The target is dephospho-CoA kinase from Bacteroidota.

Target sequence: MIIGLTGGIGSGKSMVAKAFGVMGCMVFNSDDAAREIYFDTEVKAQVIALLGKESYAGEKVLNKAFIGSKIFSDTVVLHQLNAIIHPAVRKRFEAFVEQHKGAIIMKESALLFEAKLDKDMDRIVLVVADDELRISRVMQRDGLSREDVLKKIKSQLPQEEKIILSDHIIRNNEQELVIPQVMSVLEKLKAHA

Starting minibinder, 63 residues: MKEELFKILDDMAEKADKVYKATDKELKKLGPPANEKDMDDLKLAYAYFLKGIMDIKEIIRKL

Predicted starting complex, target first:
């Protein structure tokens, strides 16, 4: 059983993912994997062949400005880069699934719906929080203005639409305890497994 | 007997909820960044405690 775990910026998805891990789920962080895959030997060679060695600023450091400039001006190059990255991340996820057969596997992804990965999940768990809490959390954590945070929220699929598309909701609004909700959702997931 | 054990475990969980809420409230008074690690640690400790209760309940159900 493969569960998609997602939530918009400022929802607290990462803490919920840790809680599911404590409860015995095997959690794969797709966002971390996508960043880390650039440093896989074969992937690095392909990225250099496509974009140039300037893509890497150090051993474990991407030149994000250079990469951004290359893909912003050329959608063909963006497609070619994704054709390198996406299969490599998929292969890591498939290996993770094989390593943990019989477990509840959670694929943690901030952009699950925006990347249209929701169709590949057996069930979807969404972490939500009130908009003002999300804004406040991101402003404090990232040092961004309210306007900048609102732009980031607006670039994502609206939380209300994600709620309609999700099977289970965990509310991280500082009024309800999160960990009991995680336990309750996990019981429901086990009942369908 | 099983019913009494479940009642004890439920009482333990309820007390843990209260301790978490009280401690979280006190940590929020410190404000970030001073409170961030302690608030994260509190949440994980609470999760591990409730996991322990869940595991014990599962064992009792099989008896």

All structures and effects on binding here are computed, so they are plausible guesses and not measurements.

## Candidate 1: M39→Y

The first edit puts an aromatic ring in place of a flexible methionine on the binder's second helix. The starting design has no reliable placement on the target, so what M39 touches is unknown. With M39→Y, predicted affinity falls. The variant's placement is also uncertain, leaving no contacts to explain the loss, and the starting design remains the running best.

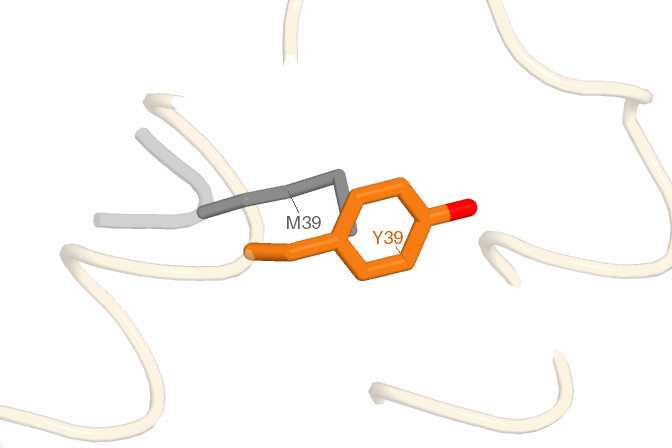
M39→Y, with the old side chain gray and the new one orange; target residues, blue in close-ups, are too distant to appear here. Throughout, dashed lines are the polar contacts of just the one model drawn; the discussion ignores those that don't recur across predictions.

## Candidate 2: Y46→S and Y48→W

Two tyrosines on helix 2, neither with known partners, change in opposite directions: Y46→S removes a ring and Y48→W enlarges one. The prediction classes this mutant as affinity-reducing. It finds no dependable binding position, and either edit could be responsible.

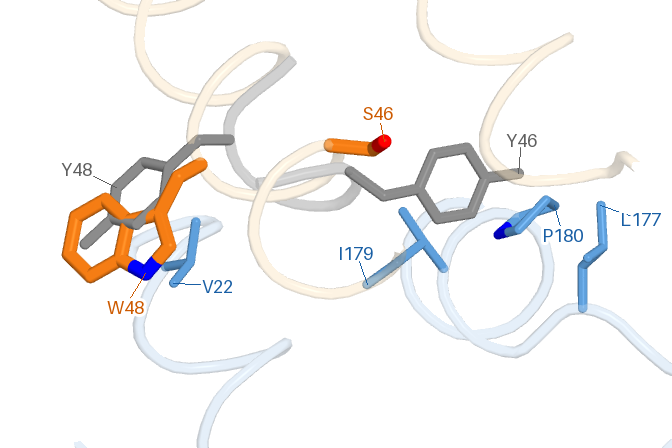
Y46→S and Y48→W, with target residues V22, L177, I179 and P180.

## Candidate 3: Y46→W and A47→I

Y46→W and A47→I add hydrophobic bulk at adjacent helix 2 positions whose contacts are unresolved. Predicted affinity for this variant goes down. Its docking stays uncertain, a reminder that extra nonpolar surface does not by itself make an interface.

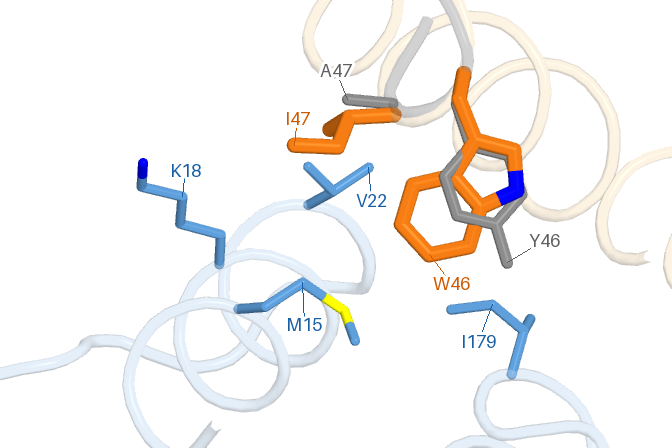
Y46→W and A47→I beside target M15, K18, V22 and I179, with the old binder laid onto the new pose.

## Candidate 4: K21→I, K28→R and K51→D

Three binder lysines with no established contacts change together. On helix 1, K21→I removes a positive charge and K28→R keeps one, while K51→D reverses a charge on helix 2. The prediction flags a possible affinity loss. With no trustworthy complex to inspect, the cause stays open.

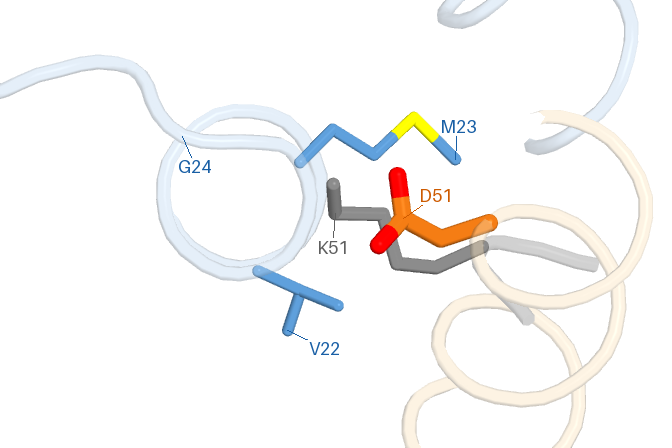
K51→D, with target residues V22, M23 and G24.

## Candidate 5: Y20→D

Y20→D trades a large aromatic side chain on helix 1, its partners undefined, for a short acid. This variant is predicted to be a weaker binder than the running best. No contacts can be assigned to D20, but this single edit suggests that tyrosine offers something aspartate lacks, perhaps packing surface.

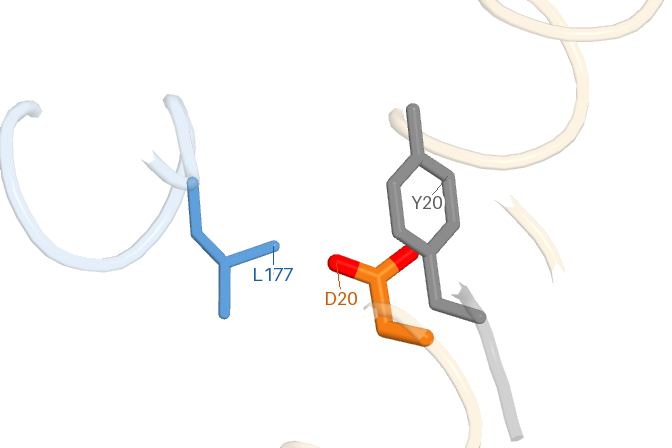
Y20→D, with target residue L177.

## Candidate 6: A47→M

A47→M extends a methyl group on helix 2, with no known target partner, into a long nonpolar chain. The modelled affinity conferred by this edit trails that of the running best. The position may have little spare room, though the complex is too uncertain to show that.

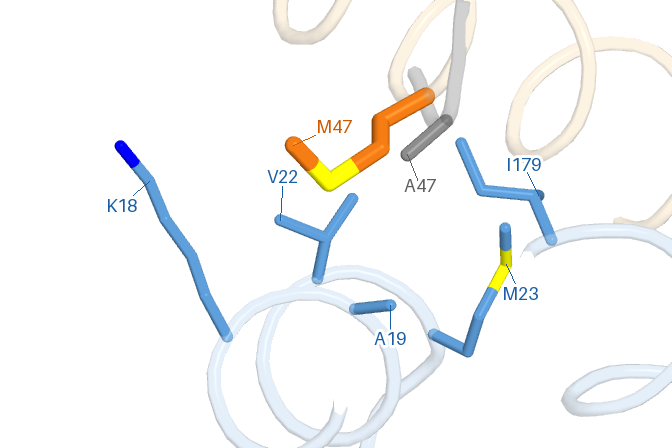
A47→M, with target residues K18, A19, V22, M23 and I179.

## Candidate 7: D17→S and K21→G

D17→S and K21→G replace two charged residues on helix 1, both without assigned contacts, with small neutral ones. After these edits, predicted affinity holds about steady. The binder still lacks a settled position, so this says little about either site, and the edits are not carried forward.

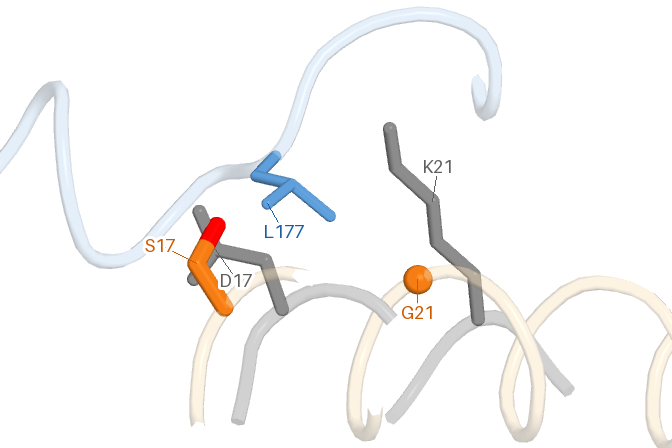
D17→S and K21→G, with target residue L177.

## Candidate 8: K21→V, A47→K and L50→I

K21→V on helix 1 and L50→I on helix 2 introduce beta-branched side chains, while A47→K adds length and charge. What the old residues touch is unknown. The computed classification for this mutant is affinity-reducing. Beta-branched residues tend to suit helices less well, but no reliable interface is available to test that explanation.

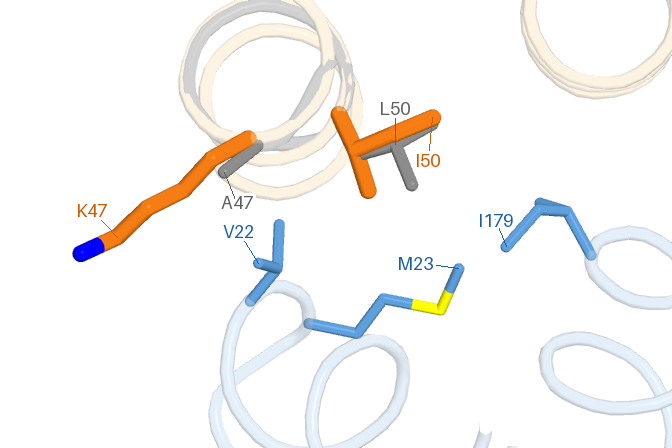
A47→K and L50→I beside target V22, M23 and I179, with the old binder laid onto the new pose.

## Candidate 9: K43→D, A47→V and Y48→K

Along a stretch of helix 2 with unresolved contacts, K43→D reverses a charge, A47→V adds a branch and Y48→K swaps a ring for a basic chain. Predicted affinity for the variant goes down. Its placement remains doubtful, and the loss cannot be pinned on any one edit.

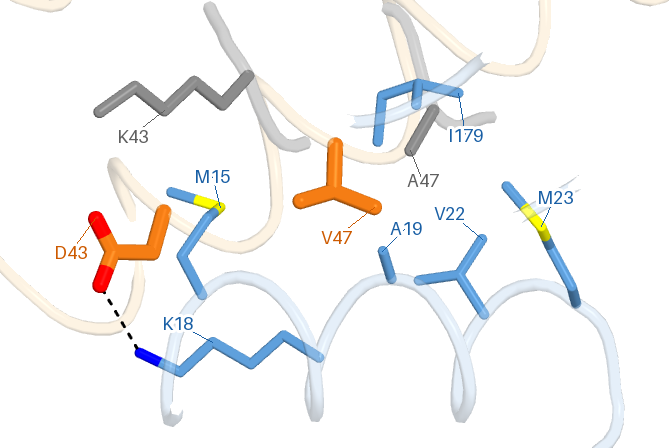
K43→D and A47→V, with target residues M15, K18, A19, V22, M23 and I179.

## Candidate 10: L44→Y and A47→D

L44→Y and A47→D bring a phenol and an acid to two nonpolar helix 2 positions with no defined partners. The pair is flagged for a possible loss of predicted affinity, with no dependable contacts to explain it. Every replacement of binder A47 so far has accompanied a loss, although only methionine has been tried alone.

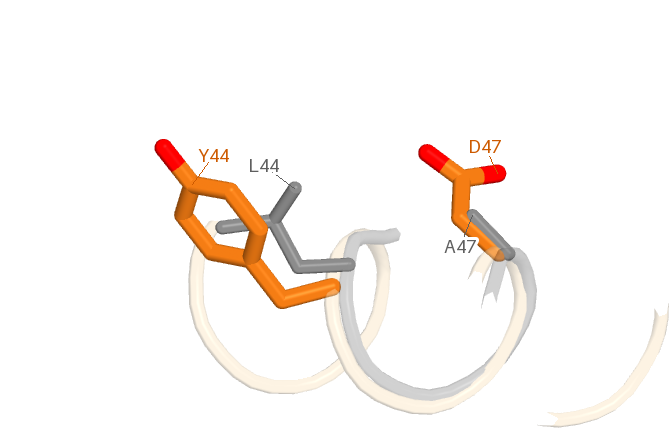
L44→Y and A47→D, with the old binder laid onto the new pose and no target residue near enough to draw.

## Candidate 11: K51→M

K51→M keeps a long side chain on helix 2 but removes its charge; the lysine's contacts are undetermined. This variant is expected to bind more weakly than the running best. The charge may matter, since the candidate containing K51→D also loses, but neither variant docks reliably enough to show how.

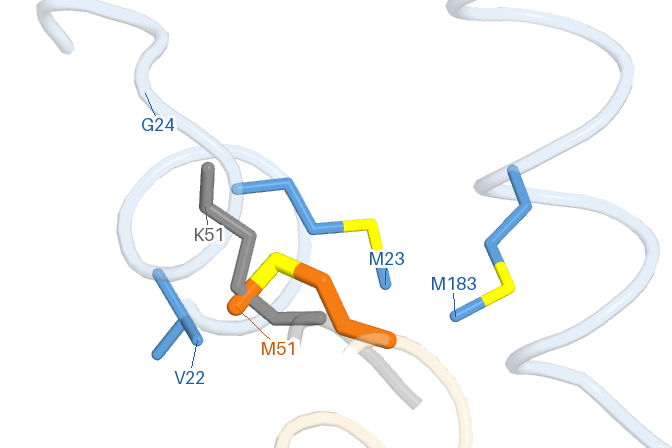
K51→M, with target residues V22, M23, G24 and M183.

## Candidate 12: M54→I

M54→I replaces a flexible helix 2 methionine, its partners unknown, with a stiffer, branched hydrophobic residue. The predicted affinity conferred by M54→I exceeds that of the running best, and the edit is carried forward.

The binder now takes a defined position, in which I54 only grazes target M23 and M183. Such light contact hardly explains the gain. Isoleucine may instead help the helix settle against this nonpolar patch, or alter packing within the binder.

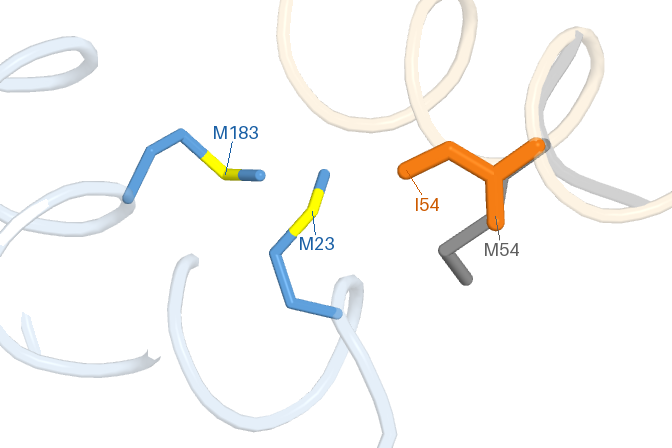
M54→I beside target M23 and M183, with the old binder laid onto the new pose.

## Candidate 13: E36→Q and Y48→K

In the running best, binder E36 rests against target R137 and forms a salt bridge with it, while binder Y48 lies against target V22. With E36→Q and Y48→K, both on helix 2, predicted affinity rises sharply. Both edits join M54→I in the running best.

Q36 gives up the salt bridge but stays against R137, and it hydrogen-bonds to both R137 and target E174. An amide can accept and donate hydrogen bonds, so it plausibly suits a spot between a base and an acid better than a carboxylate does. K48 keeps the contact with V22, presumably through its hydrocarbon stem. Neither edit is tested alone, so the credit belongs to the pair.

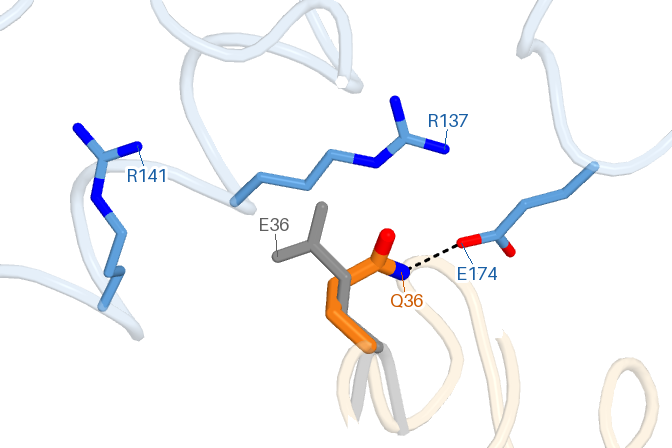
E36→Q, with target residues R137, R141 and E174.

## Candidate 14: Y46→H

Binder Y46, on helix 2, leans on target I179, and Y46→H gives it a smaller, more polar ring. The prediction classes this mutant as strongly affinity-reducing, and it is set aside.

H46 still meets I179, but contacts shift elsewhere. Binder M39 reaches target E174 and binder L44 reaches target A19, while the binder's Q36 and the backbone of its A34 both lose hydrogen bonds to E174. In this sequence, the smaller ring may reseat the helix at the expense of those distant bonds.

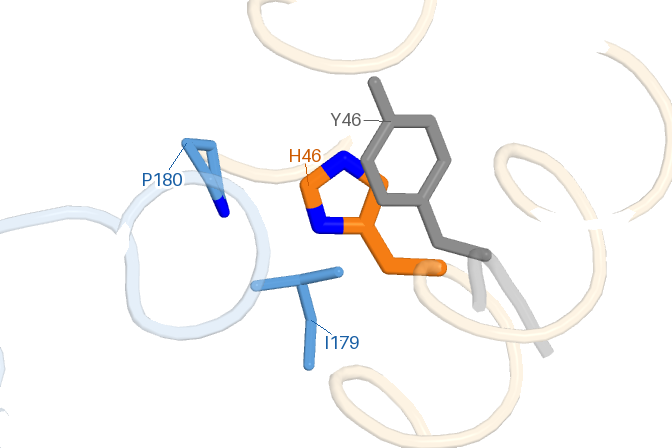
Y46→H, with target residues I179 and P180.

## Candidate 15: M39→Y, K43→N and Y46→H

This candidate combines M39→Y, K43→N and Y46→H along one face of helix 2. Beforehand, M39 has no consistent target contact, K43 touches target M15, V178 and I179, and Y46 touches I179. Predicted affinity for the variant goes up, and all three edits enter the running best.

Y39 now lies against target E174, N43 keeps M15 and I179 but leaves V178, and H46 stays on I179. Binder K28 moves its hydrogen bond from the backbone of target E174 to that of E176, and binder L44 shifts from target M15 to A19.

The hydrogen bonds lost with Y46→H alone survive here. Perhaps the added ring at 39, the shorter side chain at 43, or both let the helix accommodate histidine. An edit's effect can depend heavily on its neighbours.

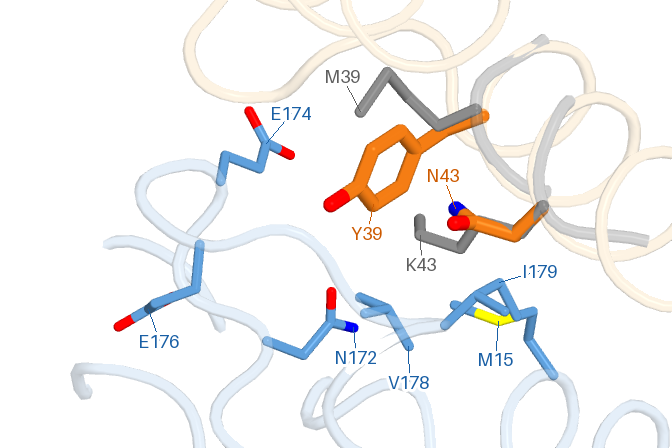
M39→Y and K43→N, with target residues M15, N172, E174, E176, V178 and I179.

## Candidate 16: D40→L

Binder D40, on helix 2, sits against target M15, and D40→L makes it nonpolar. The prediction flags a possible large affinity loss, so the running best keeps D40.

L40 still touches M15, and binder Y39 now does too. However, the binder's loop loses contacts: P33 leaves target S136 and R137, and the A34 backbone no longer hydrogen-bonds to target E174. Leucine beside methionine looks like a good local match, but it may draw the binder toward M15 at the loop's expense.

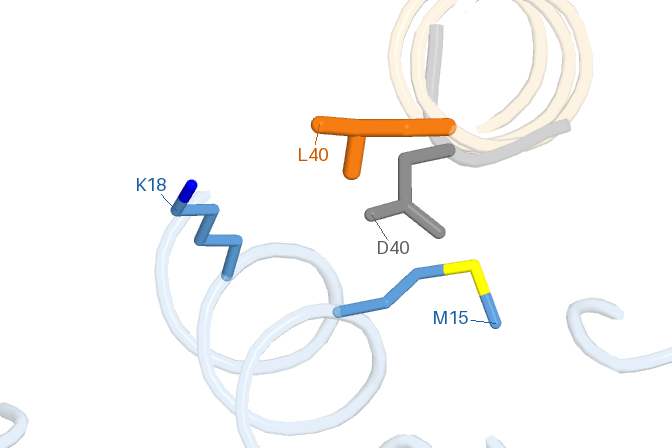
D40→L, with target residues M15 and K18.

## Candidate 17: Y20→D, K28→R and K51→H

Y20→D, K28→R and K51→H alter contacts on both helices. Binder Y20 nestles against target L177, I179 and P180 and hydrogen-bonds to the backbone of V178 and I179. Binder K28 touches target E174 and bonds to the E176 backbone, while binder K51 lies across target V22 and M23. This variant is predicted to be a far weaker binder than the running best, and it is dropped.

The binder can no longer be placed reliably. Y20→D is a natural suspect, since aspartate lacks tyrosine's surface and reach and also loses alone in candidate 5, but the other edits may contribute.

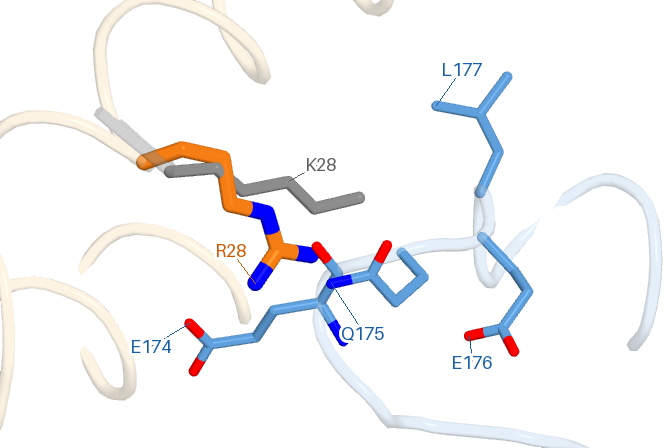
K28→R beside target E174, Q175, E176 and L177, with the variant laid onto the earlier design's pose.

## The overall best

Candidate 15 is the best design, carrying E36→Q, M39→Y, K43→N, Y46→H, Y48→K and M54→I. It is predicted to bind far better than the starting design, and its interface is modelled with confidence.

Final sequence: MKEELFKILDDMAEKADKVYKATDKELKKLGPPANQKDYDDLNLAHAKFLKGIIDIKEIIRKL

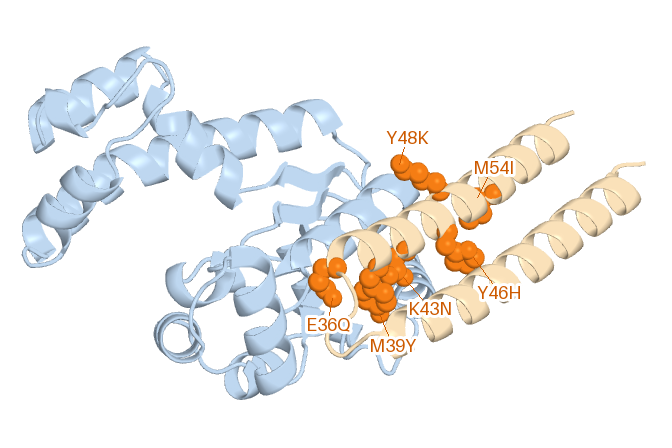
The final complex, with the target pale blue, the binder pale orange and side chains that differ from the start as orange spheres.

## What this target wants

The predictions favor a binder that covers nonpolar patches and hydrogen-bonds to the target's loop around E174. On helix 1, that means a tyrosine at 20, whose ring can cover target L177, I179 and P180 while its hydroxyl reaches the nearby backbone. Binder K21 and D24 also meet L177, and a long donor, K28, reaches the target's E176 backbone.

Near the binder's turn, the favored design sets P33 against target S136, R137 and Q140 and bonds the A34 backbone to E174. A neutral amide at 36 links R137 and E174, and an aromatic ring at 39 rests on E174, though both arrive alongside other edits.

Further along helix 2, short polar D40 and N43 meet target M15, L44 meets target K18 and A19, and a ring at 46 meets target I179. Small A47 and long K48 and K51 gather around target V22. Isoleucine is preferred to methionine at 54 despite making little contact.

The predictions argue against aspartate at 20, leucine at 40, methionine at 51, histidine at 46 without its accompanying edits, and probably anything larger than alanine at 47. They also caution against gaining packing at the cost of hydrogen bonds to target E174, a trade that twice accompanies a large predicted loss.